User: The target is carbonic anhydrase from Clostridium: MKSNFAVLLNCMDGRTQLPAINWIRDNFRVKYVDIISEPGIDKVICSEDENFINSLKYKMDISINSHGASTAFVVGHYDCAANKVDKATHLKHIKKSVCIIKKLYKNIEVIGLWINENFEVEKI

The starting nanobody, numbered sequentially like the target, is: EVQLVESGGGLVQAGGSLRLSCVASGITIGNKAMAWYRQPPGNERDWVATIYKENTIYADSVKGRFTVSRDNAKNTLYLQMNSLEPEDTATYYCWDLYSNIWGQGTLVTVSS

Here is the predicted structure of the unmutated complex.
Amino acid sequence: MKSNFAVLLNCMDGRTQLPAINWIRDNFRVKYVDIISEPGIDKVICSEDENFINSLKYKMDISINSHGASTAFVVGHYDCAANKVDKATHLKHIKKSVCIIKKLYKNIEVIGLWINENFEVEKI
Amino acid sequence: EVQLVESGGGLVQAGGSLRLSCVASGITIGNKAMAWYRQPPGNERDWVATIYKENTIYADSVKGRFTVSRDNAKNTLYLQMNSLEPEDTATYYCWDLYSNIWGQGTLVTVSS
């Protein structure tokens, strides 16, 4: 049930790292947050590029299967250099990414997060 | 169109070895992320190992005893199982991450 690990699928943008990590630790009571980063990760997961998805699966298997993470978080954020779209479109990318990850890992919880202009985390 | 066919299962005594094969058709295994899972009788499927390119990771319960490899010329994924224990009894499946395709499985029974 409870794990010491969660896995965070986040943008490479340095402004978002601590907000996301701290929010996850505070709200899900995990000790450690494994980090998988990619510029505009919400957009990249949505593309379902084979090479990216294969690499993502390898990293997620380490987190979920070796470390025991049972919750994954997919992040989109305000002012993303690699995903320059309005908030409504970002939210669609996050939701689609959540669905894609759920298809890959049926026994884990997958949660979408939005980091706003004040770098506050909102659960989608 | 895409098929994964596992073979090599059977009855083996504790301490023994088996080599499972997973032959793919309709896809090329190549350097893709592939995995082995197992389903013990009456239980859910458990992850066994993942291979991606030249990297492999294993469940703690099989580390040091099981080895994944592949032969791209035969489009085949292998699971070498050594030092088998009764707890390894399960139907073993290979899995292609990208297409989300499972094989039909091959039964391994480890007797004491």
């Amino acid at each position: 049930m409870k794990s010491n690990f969660a896995v965070l699928l986040n943008c490479m943008d340095g402004r978002t790292q601590l907000p996301a990590i701290n929010w996850i630790r505070d709200n899900f009571r995990v000790k450690y947050v494994d980090i998988i980063s990619e510029p505009g990760i919400d957009k990249v997961i949505c593309s379902e590029d084979e090479n990216f998805i294969n690499s993502l699966k390898y990293k997620m298997d380490i987190s979920i299967n070796s470390h025991g993470a049972s919750t994954a978080f997919v992040v989109g954020h305000y002012d993303c250099a690699a995903n320059k779209v309005d908030k409504a479109t970002h939210l669609k990318h996050i939701k689609k990414s959540v669905c894609i990850i759920k298809k890959l890992y049926k026994n884990i919880e997958v949660i979408g997060l939005w980091i706003n202009e004040n770098f506050e985390v909102e659960k989608i | 169109e895409v098929q994964l066919v596992e073979s090599g299962g059977g009855l083996v005594q504790a301490g023994g070895s088996l080599r499972l094969s997973c032959v793919a058709s309709g896809i090329t295994i190549g350097n893709k992320a592939m995995a082995w899972y197992r389903q013990p009788p009456g239980n859910e499927r458990d992850w066994v190992a993942t291979i991606y390119k030249e990297n492999t990771i294993y469940a703690d319960s099989v580390k040091g005893r099981f080895t994944v490899s592949r032969d791209n010329a035969k489009n085949t994924l292998y699971l070498q199982m050594n030092s088998l224990e009764p707890e390894d009894t399960a139907t073993y499946y290979c899995w292609d991450l990208y297409s989300n395709i499972w094989g039909q499985g091959t039964l391994v029974t480890v007797s004491s």

Advisor: All structures and outcomes here come from computation, not from measurements of binding.

User: What happens when the first round changes the binder's alanine 33 to proline and isoleucine 57 to leucine?

Advisor: Ala33, in CDR1, rests against target Asn54 and Lys57, with a backbone hydrogen bond to Asn54. Ile57, in CDR2, touches target Tyr58, Asp61 and Ile62. The pair is predicted to diminish binding, so the starting design remains the baseline. No reliable pose emerges. Proline restricts the backbone and lacks an amide hydrogen, which could disturb that bond, though neither mutation is tested alone.

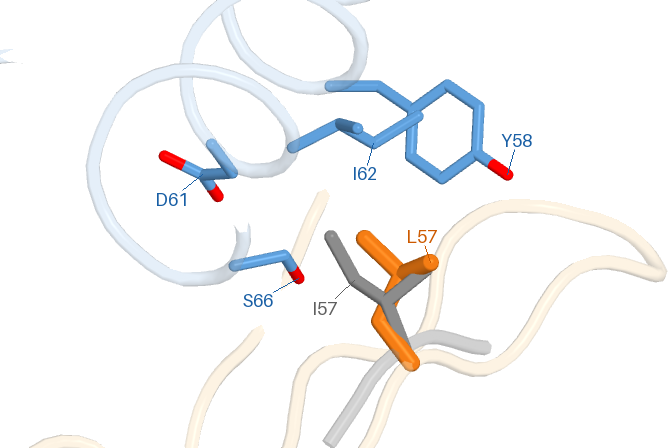
Isoleucine 57 to leucine near target Tyr58, Asp61 and Ile62, with the old side chain gray, the new one orange and target residues blue. Throughout, dashed lines are the polar contacts of just the one model drawn; the text goes by what most predictions agree on, which may be fewer bonds.

User: What about tyrosine 52 to phenylalanine and tyrosine 58 to phenylalanine, both in the binder's CDR2?

Advisor: Tyr52 lies against target Asn54, Ser55 and Tyr58, while the binder's own Tyr58 only grazes target Ser66. Removing both hydroxyls is computed to be unfavorable and leaves the pose uncertain. Tyr52 is more involved, so its hydroxyl may matter among those polar neighbors, but the contacts don't establish this.

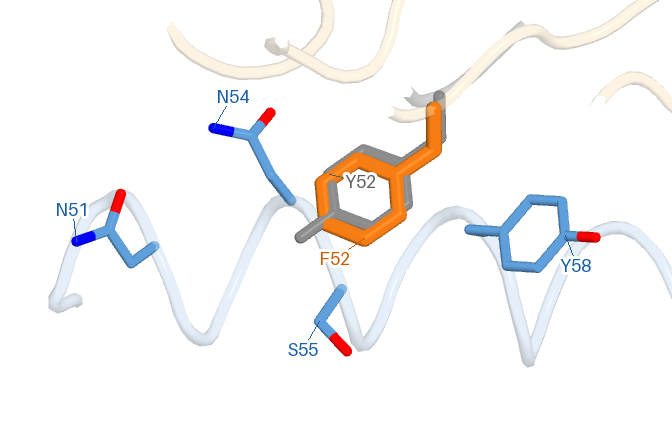
Tyrosine 52 to phenylalanine beside target Asn51, Asn54, Ser55 and Tyr58.

User: In CDR3, how do leucine 97 to valine and tyrosine 98 to histidine fare?

Advisor: Leu97 meets target Ile53, Lys57 and Leu104, and Tyr98 meets target Glu50 and Ile53. Together the mutations are expected to enhance affinity greatly, and both enter the baseline. The new residues keep those partners, His98 adds a hydrogen bond to target Asn54, and framework Tyr37 gains one to target Lys57. Smaller side chains may let the loop settle closer, although the credit can't be divided.

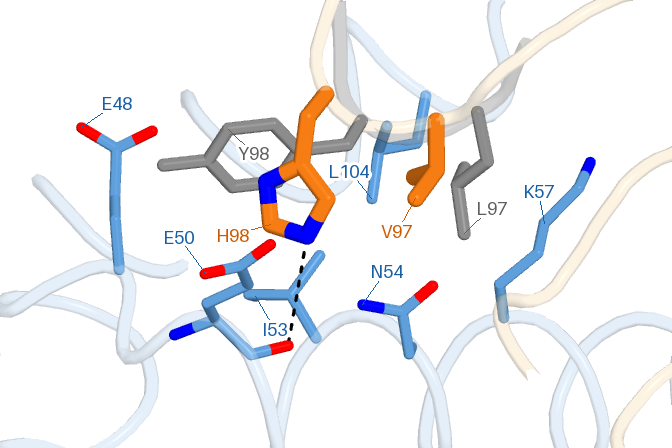
Leucine 97 to valine and tyrosine 98 to histidine, with target Glu50, Ile53, Asn54, Lys57 and Leu104.

User: Suppose the binder takes isoleucine 57 to leucine with tyrosine 58 to histidine?

Advisor: Ile57 sits against target Tyr58, Asp61 and Ile62, and binder Tyr58 brushes target Ser66. Predicted binding is about unchanged, so the baseline stays. Leu57 keeps the same partners, and His58 finds no lasting one. Elsewhere, binder Thr50 loses its packing against Asp61, and His98 loses target Ile53 and its bond to Asn54. Leucine seems tolerable, which points toward proline as the first round's problem.

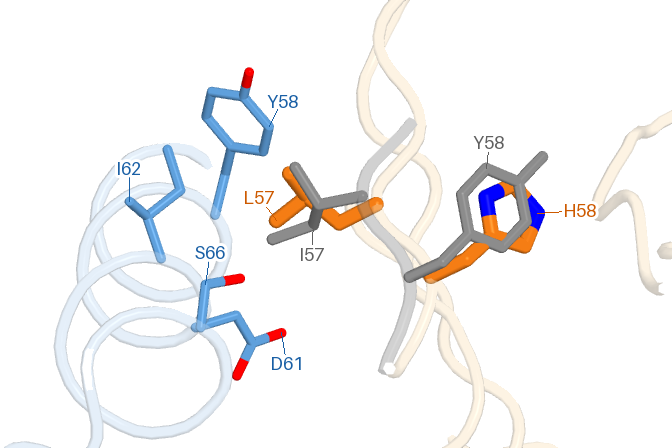
Isoleucine 57 to leucine and tyrosine 58 to histidine, near target Tyr58, Asp61, Ile62 and Ser66.

User: And threonine 50 to asparagine with tryptophan 95 to glutamate?

Advisor: Thr50, in CDR2, touches and hydrogen-bonds to target Asp61. Trp95, in CDR3, leans on target Lys57 and Leu104. This variant is far inferior by the score and has no dependable pose. Glutamate could in principle pair with lysine, but it probably can't replace a broad ring against nonpolar carbons. Asparagine may also misplace the bond to Asp61.

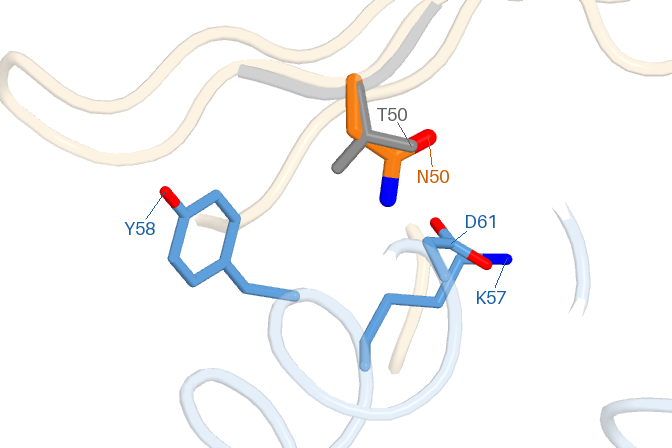
Threonine 50 to asparagine, overlaid on the earlier design's pose, with target Lys57, Tyr58 and Asp61.

User: What does histidine 98 to isoleucine do alone?

Advisor: His98 contacts target Glu50 and Ile53 and hydrogen-bonds to Asn54. The mutation is predicted to boost binding and joins the baseline. Ile98 packs against the same residues without the hydrogen bond. Binder Lys32 also loses its salt bridge to target Glu50, and Thr50 its packing against Asp61. A good nonpolar fit beside Ile53 apparently outweighs these losses.

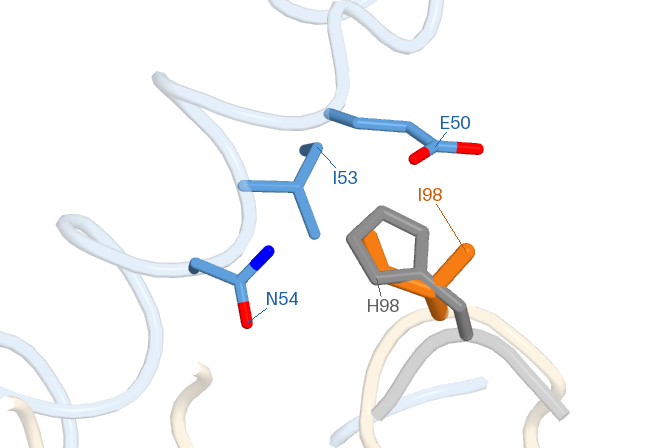
Histidine 98 to isoleucine beside target Glu50, Ile53 and Asn54.

User: How about tyrosine 52 to valine plus valine 97 to aspartate?

Advisor: Tyr52 covers target Asn54, Ser55 and Tyr58, and Val97 nestles among target Ile53, Asn54, Lys57 and Leu104. The combination is expected to reduce affinity sharply and is dropped. Without a trustworthy pose, I can only infer that losing the ring, placing a charge beside Ile53 and Leu104, or both, is costly.

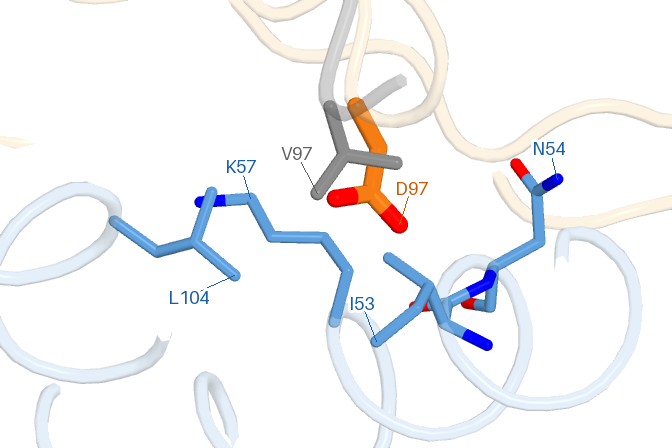
Valine 97 to aspartate, overlaid on the earlier design's pose, with target Ile53, Asn54, Lys57 and Leu104.

User: What if tyrosine 52 to serine comes with threonine 50 to valine?

Advisor: Tyr52 has those same neighbors, and Thr50 hydrogen-bonds to target Asp61. The result is computed to be strongly unfavorable, and the binder can't be placed with confidence. Valine mimics threonine's shape without its hydroxyl, while serine offers a hydroxyl without tyrosine's reach or ring. Either loss could be responsible.

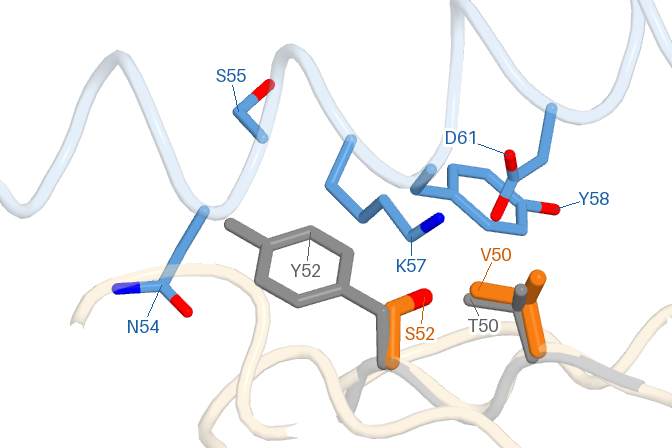
Tyrosine 52 to serine and threonine 50 to valine, overlaid on the earlier design's pose, with target Asn54, Ser55, Lys57, Tyr58 and Asp61.

User: What comes of isoleucine 57 to asparagine with tryptophan 95 to glutamate?

Advisor: Ile57 adjoins target Tyr58, Asp61 and Ile62, and Trp95 adjoins target Lys57 and Leu104. Predicted binding diminishes steeply, with no settled pose. Both mutations replace nonpolar surface with polar groups. Glu95 has now appeared in two heavy losses, which makes it a suspect without clearing Asn57.

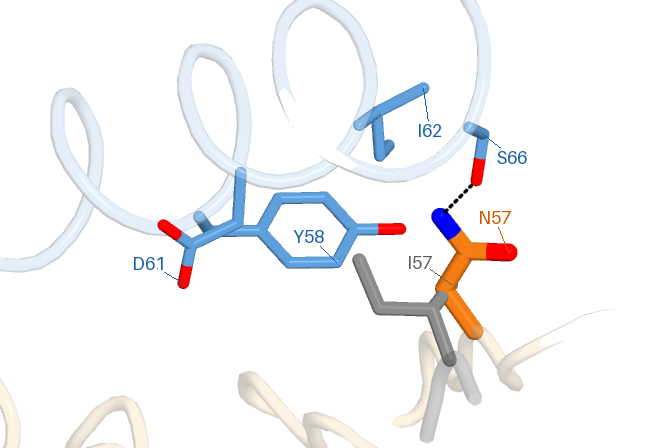
Isoleucine 57 to asparagine near target Tyr58, Asp61 and Ile62.

User: Where do the binder's asparagine 55 to arginine and asparagine 100 to threonine lead?

Advisor: Asn55, in CDR2, touches target Tyr58, while Asn100, in CDR3, skims target Lys103. The variant is superior by the score and becomes the baseline. Arg55 stays against Tyr58, and Thr100 just reaches target Leu104. Arginine's long, positively charged side chain may suit the aromatic ring, but the contacts change little and neither mutation is isolated.

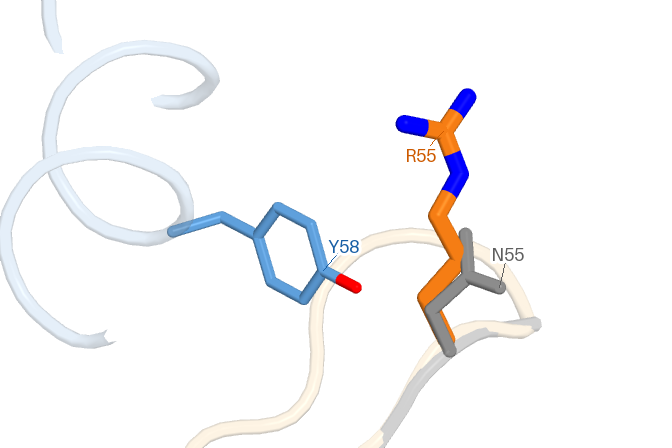
Asparagine 55 to arginine beside target Tyr58.

User: What about valine 97 to methionine by itself?

Advisor: Val97 fits among target Ile53, Asn54, Lys57 and Leu104. This mutation is expected to reduce affinity substantially. Met97 retains only Lys57, and framework Trp47 loses contact with target Asp61, although Lys32 regains its salt bridge to target Glu50. The longer chain seems not to fit, so nonpolar character alone is probably insufficient here.

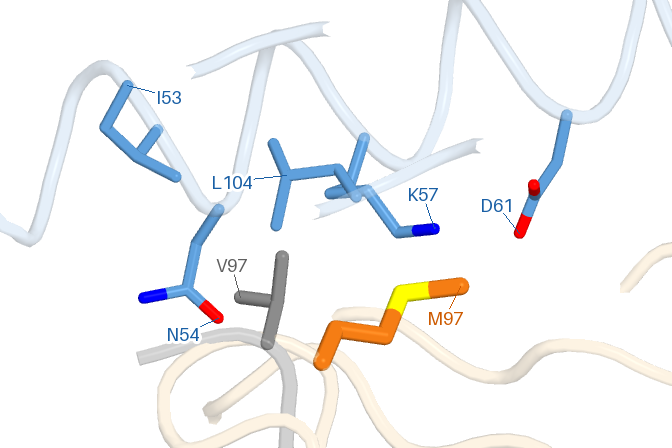
Valine 97 to methionine, with target Ile53, Asn54, Lys57, Asp61 and Leu104.

User: And the binder's lysine 32 to asparagine with isoleucine 57 to valine?

Advisor: Lys32, in CDR1, rests on target Asn54, and Ile57 spans target Tyr58, Asp61 and Ile62. The pair is computed to be unfavorable. Asn32 keeps its contact and adds a hydrogen bond to Asn54, but Val57 no longer reaches Asp61. Shortening that side chain, or removing the charge at 32, may cost more than the bond provides.

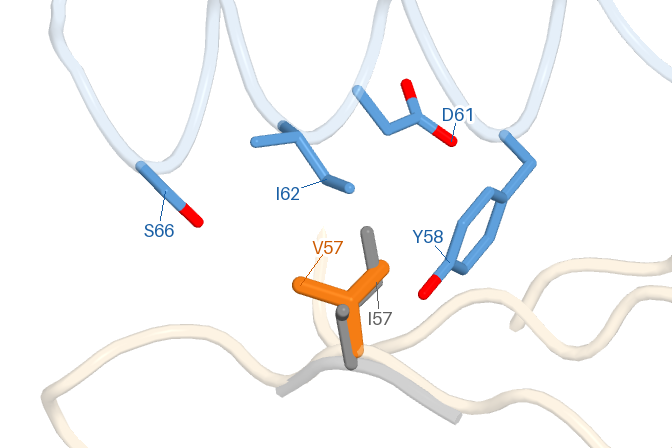
Isoleucine 57 to valine near target Tyr58, Asp61 and Ile62.

User: How does lysine 32 to leucine fare with valine 97 to isoleucine?

Advisor: Lys32 touches target Asn54, and Val97 touches target Ile53, Asn54, Lys57 and Leu104. This design is markedly inferior by the score. Both replacements keep their partners, but binder Ile98 loses target Ile53. An extra carbon at 97 may push its neighbor away, consistent with a tight space, though Leu32 could also contribute.

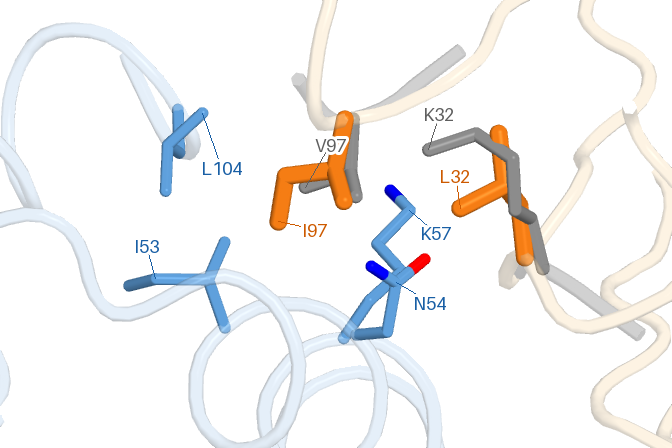
Valine 97 to isoleucine and lysine 32 to leucine, with target Ile53, Asn54, Lys57 and Leu104.

User: What follows from arginine 55 to glutamine and isoleucine 57 to threonine?

Advisor: Both binder residues lie on target Tyr58, and Ile57 also reaches target Asp61 and Ile62. The mutations are predicted to diminish binding. Gln55 still meets Tyr58, and binder Thr50 now does too, but Thr57 loses Asp61, as valine did. The shorter, more polar residue at 57 or the missing charge at 55 could explain it.

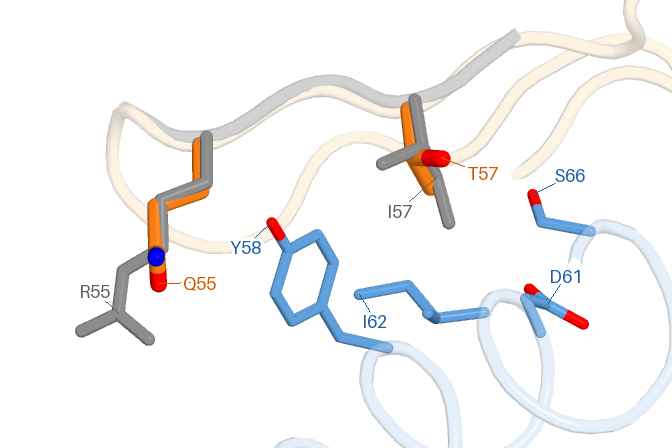
Isoleucine 57 to threonine and arginine 55 to glutamine, near target Tyr58, Asp61 and Ile62.

User: What about alanine 33 to asparagine with isoleucine 57 to tryptophan?

Advisor: Ala33 sits against target Asn54 and Lys57, its backbone bonded to Asn54, while Ile57 contacts target Tyr58, Asp61 and Ile62. Expected affinity is greatly reduced, and no convincing pose forms. Both replacements are bulkier, so crowding at either site is plausible.

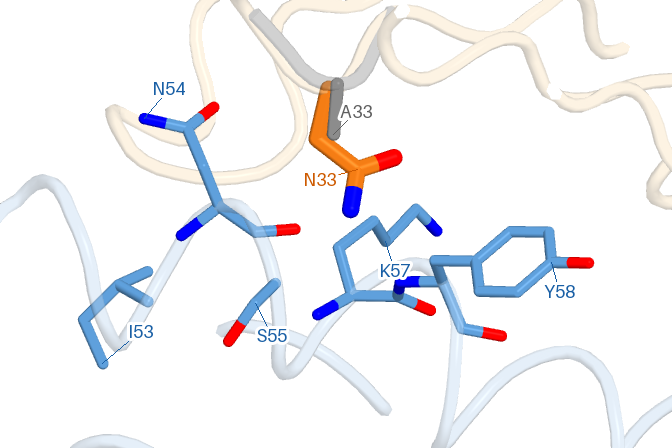
Alanine 33 to asparagine, overlaid on the earlier design's pose, with target Ile53, Asn54, Lys57 and Tyr58.

User: Does arginine 55 to lysine make a difference?

Advisor: Arg55 packs against target Tyr58. The swap is computed to be roughly neutral, so arginine stays. Lys55 makes the same contact, suggesting that either long, positive side chain serves.

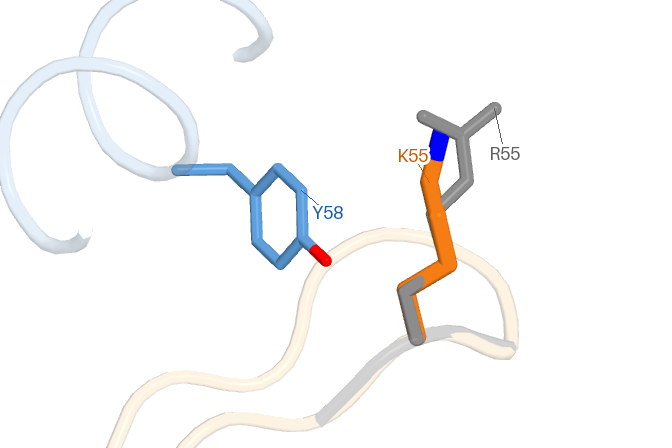
Arginine 55 to lysine beside target Tyr58.

User: And threonine 100 to leucine?

Advisor: Thr100 has only marginal contact with target Leu104. The variant is about level by the score, and the baseline holds. Leu100 rests against target Lys103, but this peripheral contact seems to add little.

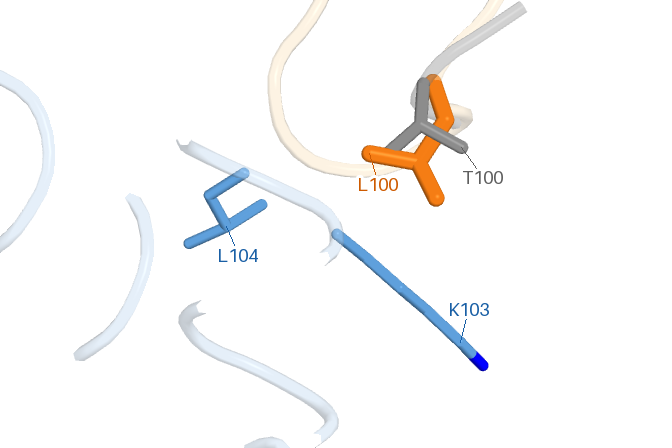
Threonine 100 to leucine near target Lys103 and Leu104.

User: Which design comes out best overall?

Advisor: The baseline carrying Arg55, Val97, Ile98 and Thr100 is far superior to the start by the score, with a confidently predicted interface. Its sequence is: EVQLVESGGGLVQAGGSLRLSCVASGITIGNKAMAWYRQPPGNERDWVATIYKERTIYADSVKGRFTVSRDNAKNTLYLQMNSLEPEDTATYYCWDVISTIWGQGTLVTVSS

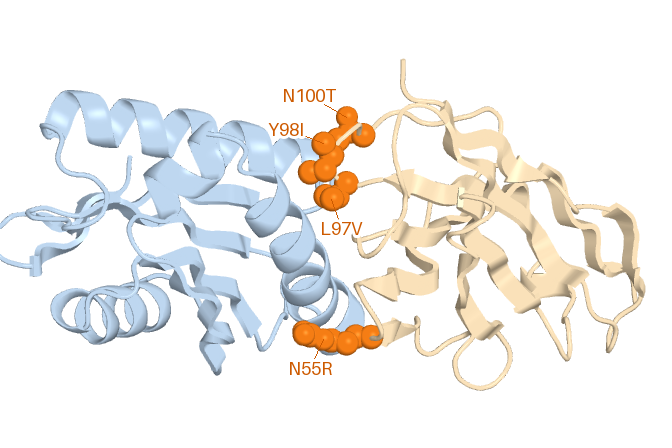
The whole final complex, with the target pale blue, the binder pale orange and side chains that differ from the start as orange spheres.

User: What does this target want from a binder?

Advisor: The predictions favor close packing along the target's helical surface from Glu50 to Asn65, together with Leu104. Around target Ile53 and Leu104, they favor nonpolar CDR3 side chains of the right size: compact valine at 97, isoleucine at 98 and tryptophan at 95. Around target Tyr58, they favor tyrosine at binder position 52, arginine or lysine at 55, and isoleucine or perhaps leucine at 57.

Modelled hydrogen bonds join small Ala33's backbone to target Asn54, Tyr37 to target Lys57, and Thr50 to target Asp61, while Trp47 rests on target Asp61 and Asn65. Binder positions 58 and 100 appear more forgiving.

The clearest thing to avoid is a long side chain at 97. The predictions also disfavor acids at 95 or 97, proline or added bulk at 33, shorter or much larger residues at 57, and replacing Lys32, Thr50 or Tyr52, though that evidence comes from paired mutations. An extra hydrogen bond or salt bridge does not appear to make up for poorer packing.